Antibody Fv variants against a bacterial DUF3820 family protein

The Fv covers a largely helical face of this bacterial DUF3820 family protein, along with the adjoining loops. The surface mixes aromatic and aliphatic side chains with polar groups and exposed backbone. All structures and binding outcomes here are computed, and none comes from an assay.

Target: MQQPNPEILKELVIAQMPFGKYKGRILCDLPAYYLEWFAAKGFPEGKLGMQLATLYEIKTNGLGEILEGLKKLR

Starting Fv: VH: QVQLQESGPGLVKPSETLSLTCTVSGFSISGNFWHWVRQAPGKGLEWLGVIQGSRYKNYNTPFTSRLTISVDTSKNQFSLKLSSVTAADTAVYYCARSDKLAFDHWGQGTLVTVSS VL: EIVLTQSPDFQSVTPKEKVTITCRASQSVLILLHWYQQKPDQSPKLLIKHASTLESGIPSRFSGSGSGTDFTLTINSLEAEDAATYYCQQNLLQYATFGQGTKLEIK

Computed backbone of the complex, before any changes:
């Protein structure tokens, strides 16, 4: 996916994880350690990877105020 | 201390492939987001693409058919290939790291001129 | 694609004056907006990340503010060494865009 849709921020608070241990969990509610696991192994290709990588940067770097702002978009 | 250094030919003929390497020192290339950015003479900054690990890549839309970014973890390097170049591809090419979504480390840049 | 529009394109300023540069995003980036300084023949340097967080080693005369779509970089008392081009940038979804740049010159 070469040019992401700008509306994808809203999708972080409604889209669900499509596989794995947290299948069905809203992406923005995924635990930080799970996102850290992806960072170590490599994020998946495409839209899901972009979403997870963005959430990783937000949730693992002490940006809690940004996360609270993001959740209010629901 | 993280340092990034671009290397590669400074002159490329039209229709050929521009190839650059960024050597990263002071930090492991694994687990980080690595970018290429270019700047044509007298113009603004233009993001080209990003790589993280072996699977995650994203490219600026106009470049999707010509651009390949890759990583060599054994050499702690990432690289750029831009095929079918024209004079419009003449620019200073920078490699950069993003952390917390900001580009906190940049190479010093290397000028690539596309000329017959 | 999130388009960033800076204003002004160019400003000629006197030392010790206050300088304000704006950046408007085509849609909300929350506070995830960053500012860079680029002096002639140099690579860009990160000044401010996340709208208002000053990067280590950057003089306190630089500050940033804003959220959502409207952002401001302020140089509170301009010094001669601040002559440069300034860019705003966002990197949501690891798809970055830069503003077109604002060139500051010293009178």
């Amino acid at each position: 996916m070469q040019q992401p849709n700008p509306e994808i921020l809203k999708e972080l608070v409604i889209a669900q994880m499509p596989f794995g241990k947290y299948k069905g969990r809203i992406l923005c509610d995924l635990p930080a350690y799970y996102l850290e696991w992806f960072a170590a192994k490599g994020f998946p290709e495409g839209k899901l990877g972009m979403q997870l990588a963005t959430l990783y940067e937000i949730k693992t770097n002490g940006l809690g105020e940004i996360l609270e702002g993001l959740k209010k978009l629901r | 201390q993280v340092q990034l250094q671009e290397s590669g030919p400074g002159l490329v003929k039209p229709s050929e492939t521009l190839s650059l390497t960024c050597t990263v020192s002071g930090f492991s290339i694994s687990g980080n987001f690595w970018h290429w950015v270019r700047q044509a003479p007298g113009k603004g900054l233009e993001w080209l693409g990003v790589i993280q690990g072996s699977r995650y890549k994203n490219y600026n839309t106009p470049f999707t058919s010509r651009l390949t970014i890759s990583v060599d973890t054994s050499k702690n390097q990432f690289s750029l290939k831009l095929s079918s170049v024209t004079a419009a591809d003449t620019a200073v090419y920078y490699c950069a790291r993003s952390d917390k979504l900001a580009f906190d480390h940049w190479g010093q840049g290397t000028l690539v001129t596309v000329s017959s | 694609e999130i388009v960033l529009t800076q204003s002004p394109d160019f400003q000629s300023v006197t030392p010790k004056e206050k300088v304000t540069i704006t950046c408007r995003a085509s849609q909300s980036v929350l506070i995830l907006l960053h500012w860079y300084q680029q002096k002639p023949d140099q690579s860009p340097k990160l000044l401010i990340k996340h709208a208002s967080t000053l990067e280590s080693g950057i003089p306190s005369r630089f500050s940033g503010s804003g959220s959502g779509t409207d952002f401001t970089l302020t140089i509170n008392s301009l010094e001669a060494e601040d002559a440069a081009t300034y860019y705003c940038q966002q990197n949501l979804l690891q798809y970055a865009t830069f503003g077109q740049g604002t060139k500051l010159e010293i009178k």

Binder residues carry H: for the heavy chain or L: for the light chain, and target residues have no prefix. Numbering runs sequentially along each chain. Each design is compared with its parent, the best design so far, which is initially the starting Fv. Changes carry forward only when a design becomes the parent.

The first design pairs L:Leu92Phe with L:Tyr95Leu in CDR-L3 and is predicted to bind about as tightly as the parent. The phenylalanine keeps the contact with Leu9 and extends to Leu12 and Thr54. Meanwhile, L:95 trades Gln3 and Pro4 for Met50, and H:Phe33 loses Glu57. Gains and losses may cancel.

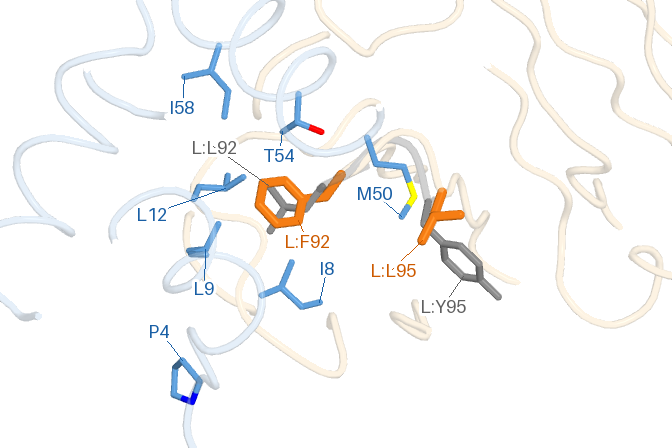
L:Leu92Phe and L:Tyr95Leu, with old side chains gray, new ones orange, and target residues including Pro4, Leu9 and Met50 blue. The close-ups each come from a single predicted structure, whose polar contacts are dashed; a bond that most other predictions lack is treated as absent in the text.

With L:Tyr95Trp alone, predicted binding is essentially unchanged. The indole retains the tyrosine's contacts with Gln3 and Pro4 and adds Gln2 and Met50, while L:Leu93 gains Leu9. Covering more of the target's N-terminus may be worth little because chain ends are often mobile.

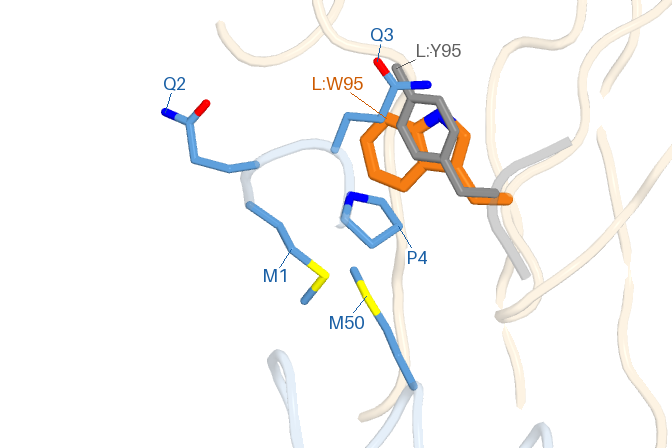
L:Tyr95Trp beside target Gln2, Gln3, Pro4 and Met50.

Combining H:Gln52Trp and L:Leu30Trp also leaves predicted binding level. In CDR-L1, tryptophan reaches beyond Leu70 to Leu9 and Ile66. In CDR-H2, tryptophan keeps the hydrogen bond to the Ala39 backbone and meets Tyr56, but gives up the glutamine's bond to the Phe43 backbone. H:Arg55 loses its bond to Gly42, and H:Phe33 leaves Phe43, so these losses may offset the added packing.

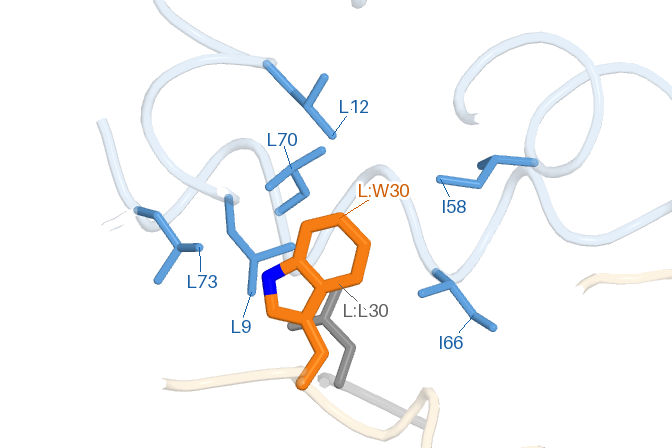
L:Leu30Trp among target Leu9, Ile66 and Leu70.

A design with H:Arg55Pro and L:Leu92Asp is predicted to bind far more weakly. In the parent, the arginine hydrogen-bonds to the Gly42 backbone and the leucine rests against Leu9. The variant cannot be placed reliably on the target. Proline cannot donate that bond and may distort CDR-H2, while aspartate brings charge to a nonpolar contact, so either could be responsible.

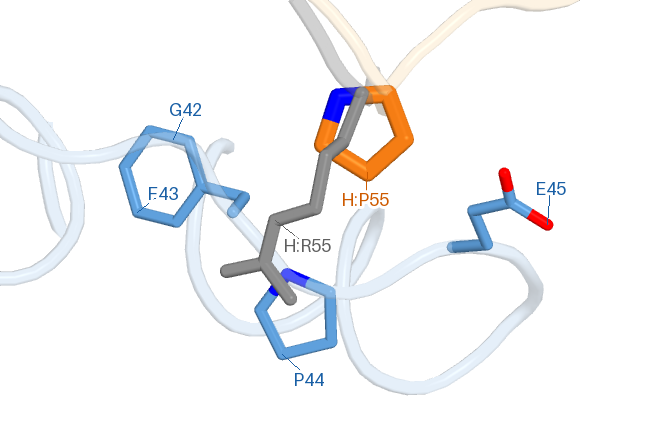
H:Arg55Pro by the target loop from Gly42 to Glu45.

L:Leu93Asn makes no appreciable difference to predicted binding. The asparagine retains Ile8, Met50 and the backbone hydrogen bond to Thr54, and exchanges packing against Pro4 and Thr54 for a side-chain bond to Thr54. Nearby light-chain residues pick up Pro6 and Ile8, while L:His50 loses Leu63. A polar side chain seems acceptable here when it finds a partner.

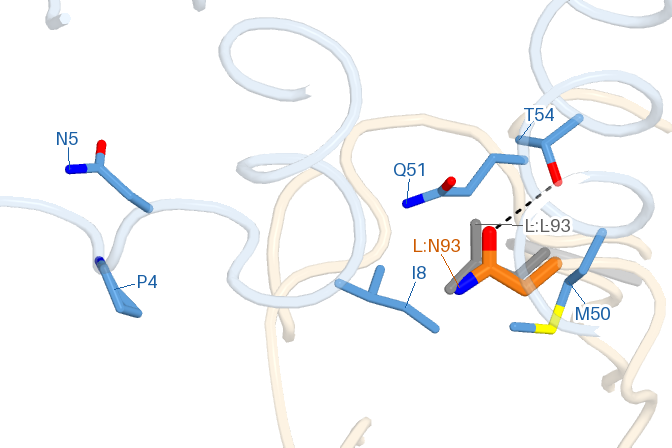
L:Leu93Asn with target Ile8, Met50 and Thr54.

H:Lys100Ala, in CDR-H3, is predicted to bind more tightly, and this design becomes the parent. Both residues touch Asn61 and hydrogen-bond to Glu57 through their backbone, so the contacts do not explain the gain. Possibly alanine does the same job without the cost of confining a long, charged side chain.

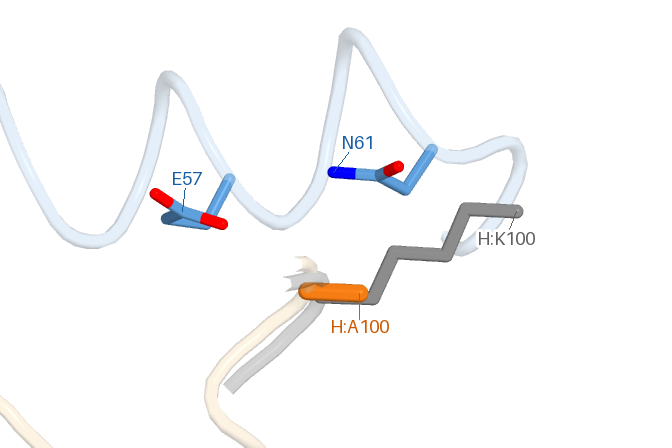
H:Lys100Ala next to target Glu57 and Asn61.

Together, H:Tyr56Phe and L:Gln94Met are predicted to bind far more tightly, and both pass into the new parent. H:56 sheds its hydroxyl while staying against Phe43, Gly49 and Met50. At L:94, glutamine only grazes Ala53, Thr54 and Glu57, whereas methionine settles onto Ala53 and Glu57. L:Leu32 also gains Ile58. Each change removes a polar group that may be costly to bury, but their contributions cannot be separated.

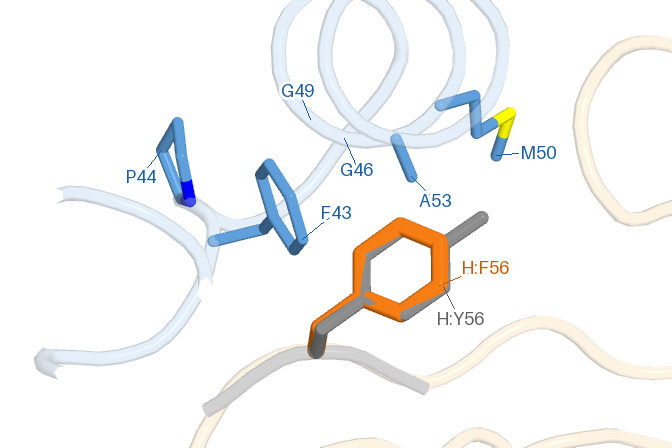
H:Tyr56Phe against target Phe43, Gly49 and Met50.

The design carrying H:Ala100His is predicted to bind more weakly. Histidine preserves the backbone bond to Glu57 and the contact with Asn61, and even adds a hydrogen bond to Asn61. That bond may not repay the cost of fitting and desolvating a larger polar group, which agrees with the comparison of lysine and alanine.

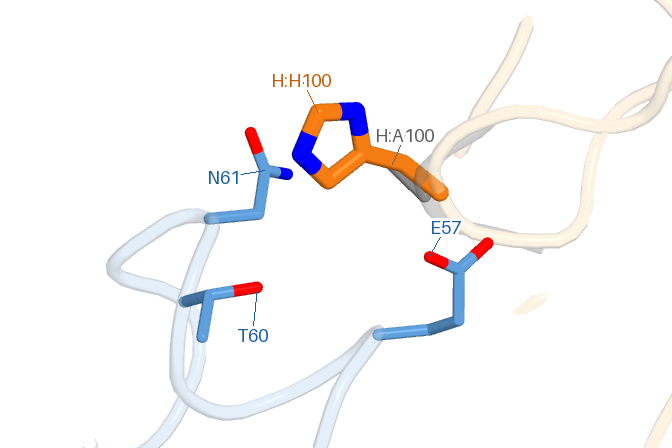
H:Ala100His near target Glu57, Thr60 and Asn61.

With H:Arg55Tyr and H:Ala100Trp, the Fv is predicted to bind far more weakly. Tyrosine loses the arginine's bond to the Gly42 backbone and merely brushes Phe43 and Glu45. Tryptophan, like histidine, keeps the alanine's contacts and adds a bond to Asn61. Both the lost loop contact and the bulk at H:100 are plausible causes.

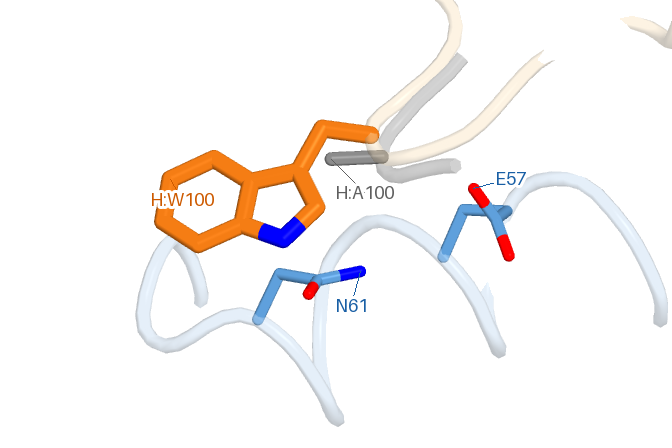
H:Ala100Trp beside target Glu57 and Asn61.

Pairing H:Asp99Gly with L:Leu30Phe gives about the same predicted binding as the parent. Glycine removes a negative charge close to Glu57 but scarcely reaches the target. Phenylalanine covers Leu9, Ile66 and Leu70, as the leucine does in this parent, and L:Leu32 shifts from Ile58 to Leu63. Easing the repulsion might be expected to help, yet the pair shows no net benefit.

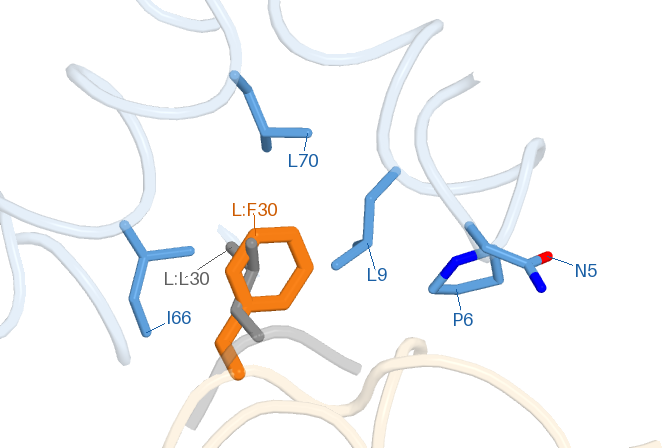
L:Leu30Phe among target Leu9, Ile66 and Leu70.

H:Arg55Lys with H:Ala100Lys is predicted to bind more weakly. Lysine at H:55 keeps the positive charge but loses the bond to Gly42, making only glancing contact with Phe43 and Glu45. This suggests that the bond depends on arginine's reach and shape. Lysine at H:100 has the same contacts as alanine, but is already disfavored on its own and could account for the decline.

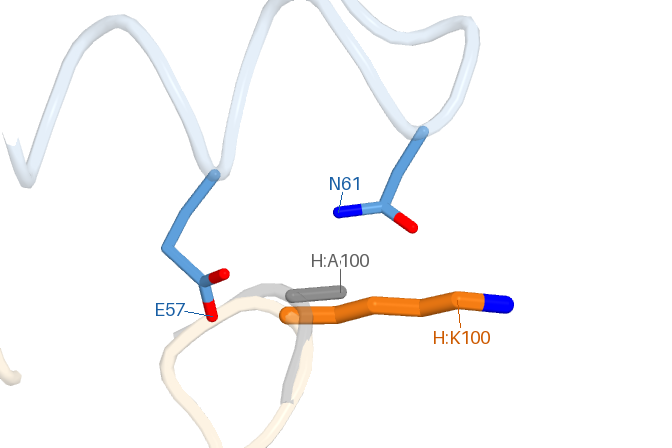
H:Ala100Lys with target Glu57 and Asn61.

A design combining H:Gly31Arg and H:Leu101Val is predicted to bind more weakly. The glycine in CDR-H1 lies at the fringe of Ala39, and arginine finds no lasting partner there. Valine still touches Glu57 but lacks the leucine's backbone bond to it. H:Ala100 loses its own bond to Glu57, and H:Phe33 leaves Tyr56 and Glu57, although L:His50 gains Asn61. A beta-branched residue may shift CDR-H3, but the valine is not tested alone.

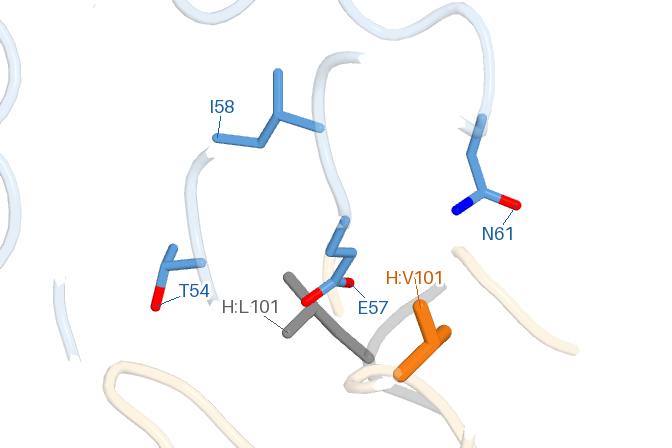
H:Leu101Val near target Thr54, Glu57, Ile58 and Asn61.

Predicted binding holds steady with H:Leu101Phe. The backbone bond to Glu57 survives, and the ring spreads onto Thr54, Ile58 and Leu63. However, L:Leu32 loses Ile58 and L:Leu30 loses Leu9, so the larger residue may redistribute packing between the chains more than it adds to it.

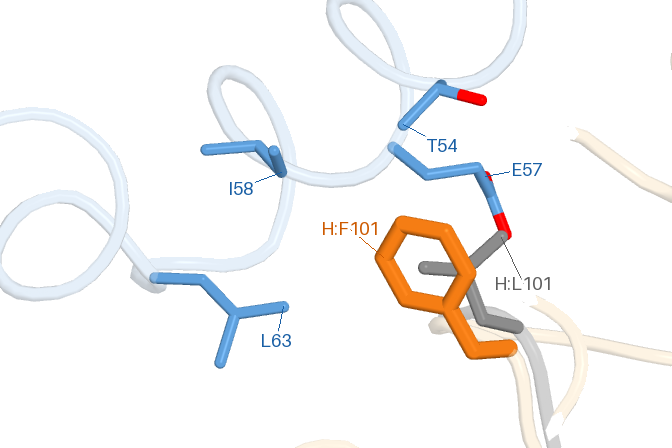
H:Leu101Phe against target Thr54, Glu57, Ile58 and Leu63.

H:Asp99Leu is predicted to bind much like the parent. The like-charge pairing with Glu57 disappears, and leucine only skims Glu57 and Asn61. Taken with the glycine variant, this suggests that the aspartate's repulsion costs little.

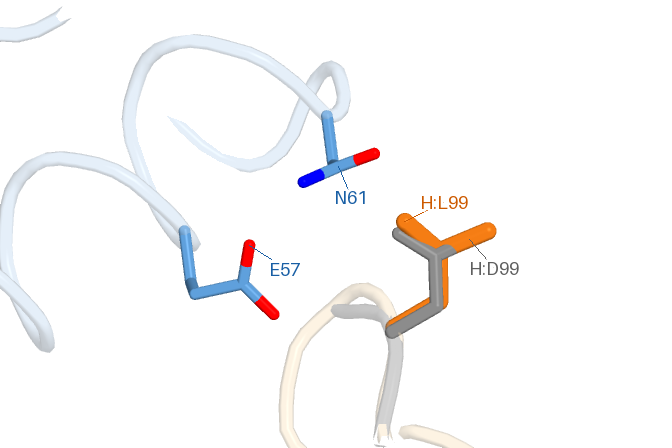
H:Asp99Leu by target Glu57 and Asn61.

H:Ser98Lys brings no clear shift in predicted binding. Serine hardly reaches Glu57, whereas lysine lies against it and forms a salt bridge, and H:Asp99 is no longer close to that charge. However, H:Ala100 loses its backbone bond to Glu57 and H:Asn58 loses Met50. The salt bridge may simply replace interactions of similar value.

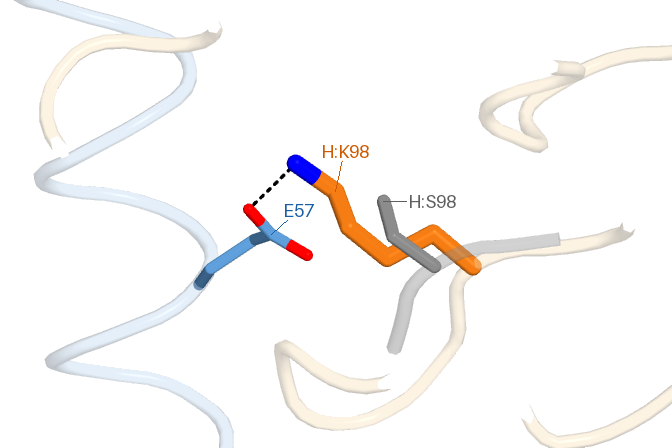
H:Ser98Lys next to target Glu57.

With H:Phe33Leu and H:Leu101Ile, the design is predicted to bind far more weakly. The CDR-H1 phenylalanine spans Phe43, Ala53, Tyr56 and Glu57, while leucine holds no consistent contact. Isoleucine loses both packing and the backbone bond at Glu57, only grazing Leu63. The light chain also gives up contacts with Glu57 and Ile58. Loss of the central ring and beta branching at H:101 may both contribute.

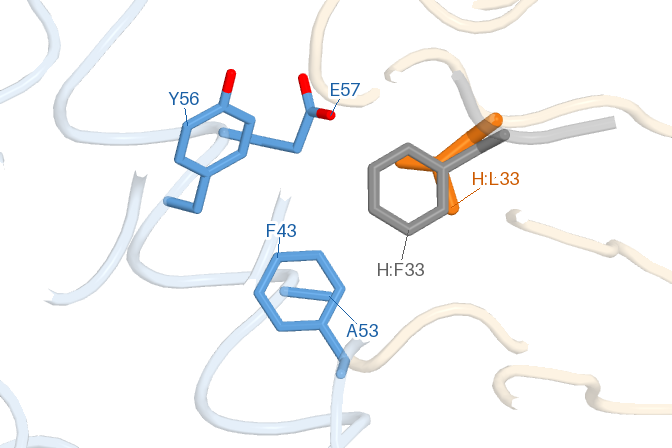
H:Phe33Leu with target Phe43, Ala53, Tyr56 and Glu57.

The combination of H:Phe56Leu and L:Leu30Phe is predicted to bind more tightly and becomes the parent. H:56 still meets Phe43, Gly49 and Met50, and L:30 still meets Leu9, Ile66 and Leu70. Elsewhere, H:Arg55 gains Glu45, L:Leu92 gains Ile8 and L:Leu32 moves from Ile58 to Leu63, while L:Ile31 leaves Ile66 and H:Leu101 loses its backbone bond to Glu57. The earlier neutral pair containing L:Leu30Phe hints at a better fit at H:56, but neither change is isolated.

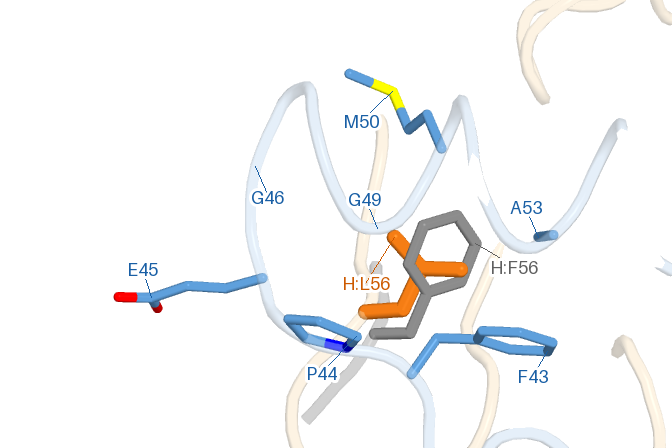
H:Phe56Leu against target Phe43, Gly49 and Met50.

Applying H:Leu56Phe and H:Ala100Lys gives a design predicted to bind far more weakly. Both positions keep their partners. H:Leu101 regains its bond to Glu57 and L:Leu93 picks up Met50, but H:Arg55 loses Glu45, L:Leu32 loses Leu63 and L:Met94 loses Met50. These shifts do not readily explain so large a drop, though its direction agrees with the earlier results for these residues.

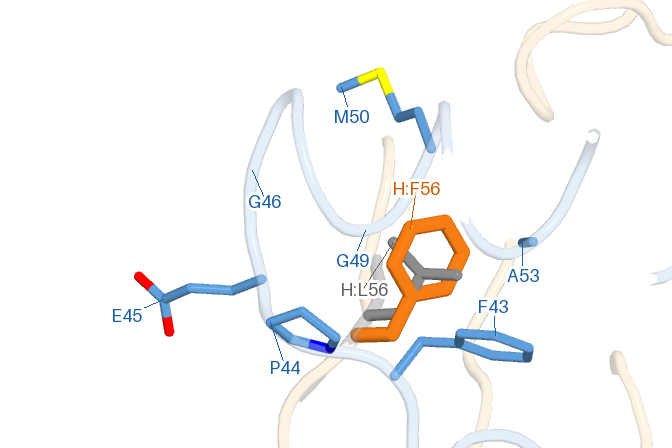
H:Leu56Phe beside target Phe43, Glu45, Gly49 and Met50.

The best design overall carries H:Tyr56Leu, H:Lys100Ala, L:Leu30Phe and L:Gln94Met relative to the start. It is predicted to bind far more tightly than the starting Fv, and its interface is modelled with confidence.

Its sequence is: VH: QVQLQESGPGLVKPSETLSLTCTVSGFSISGNFWHWVRQAPGKGLEWLGVIQGSRLKNYNTPFTSRLTISVDTSKNQFSLKLSSVTAADTAVYYCARSDALAFDHWGQGTLVTVSS VL: EIVLTQSPDFQSVTPKEKVTITCRASQSVFILLHWYQQKPDQSPKLLIKHASTLESGIPSRFSGSGSGTDFTLTINSLEAEDAATYYCQQNLLMYATFGQGTKLEIK

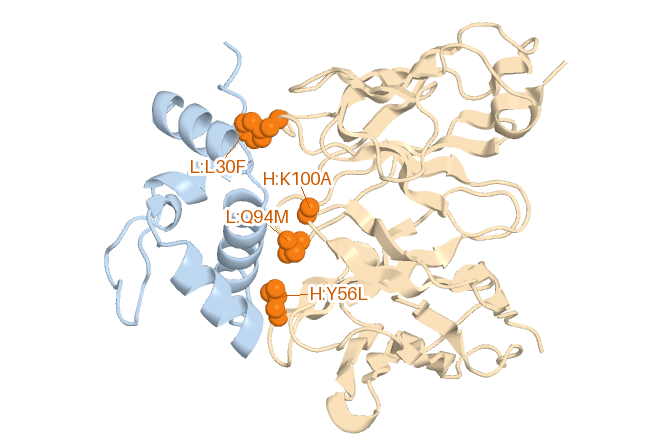
The whole complex, with the target pale blue, the binder pale orange and side chains that differ from the start as orange spheres.

Against this target, the predictions favor nonpolar side chains over the surface around Phe43, Met50 and Ala53: phenylalanine at H:33, leucine at H:56 and methionine at L:94. Beside them, H:Gln52 and H:Arg55 offer hydrogen bonds to the backbone of Ala39, Gly42 and Phe43. Hydrophobic residues at L:30, L:32 and L:92 cover Ile8, Leu9, Leu63, Ile66 and Leu70. These preferences rest on modelled contacts and paired changes. The clearest single-position preference is for small alanine at H:100, whose backbone bonds to Glu57. Leucine or phenylalanine serves at H:101, and leucine or asparagine at L:93.

The predictions disfavor larger residues at H:100, along with designs that replace H:Arg55, remove the H:33 ring, put a beta-branched residue at H:101 or place aspartate at L:92, although all but the first are seen only in pairs. Extra bulk at L:95 and charge adjustments around Glu57 bring no predicted gain, so a new contact should be weighed against whatever it displaces.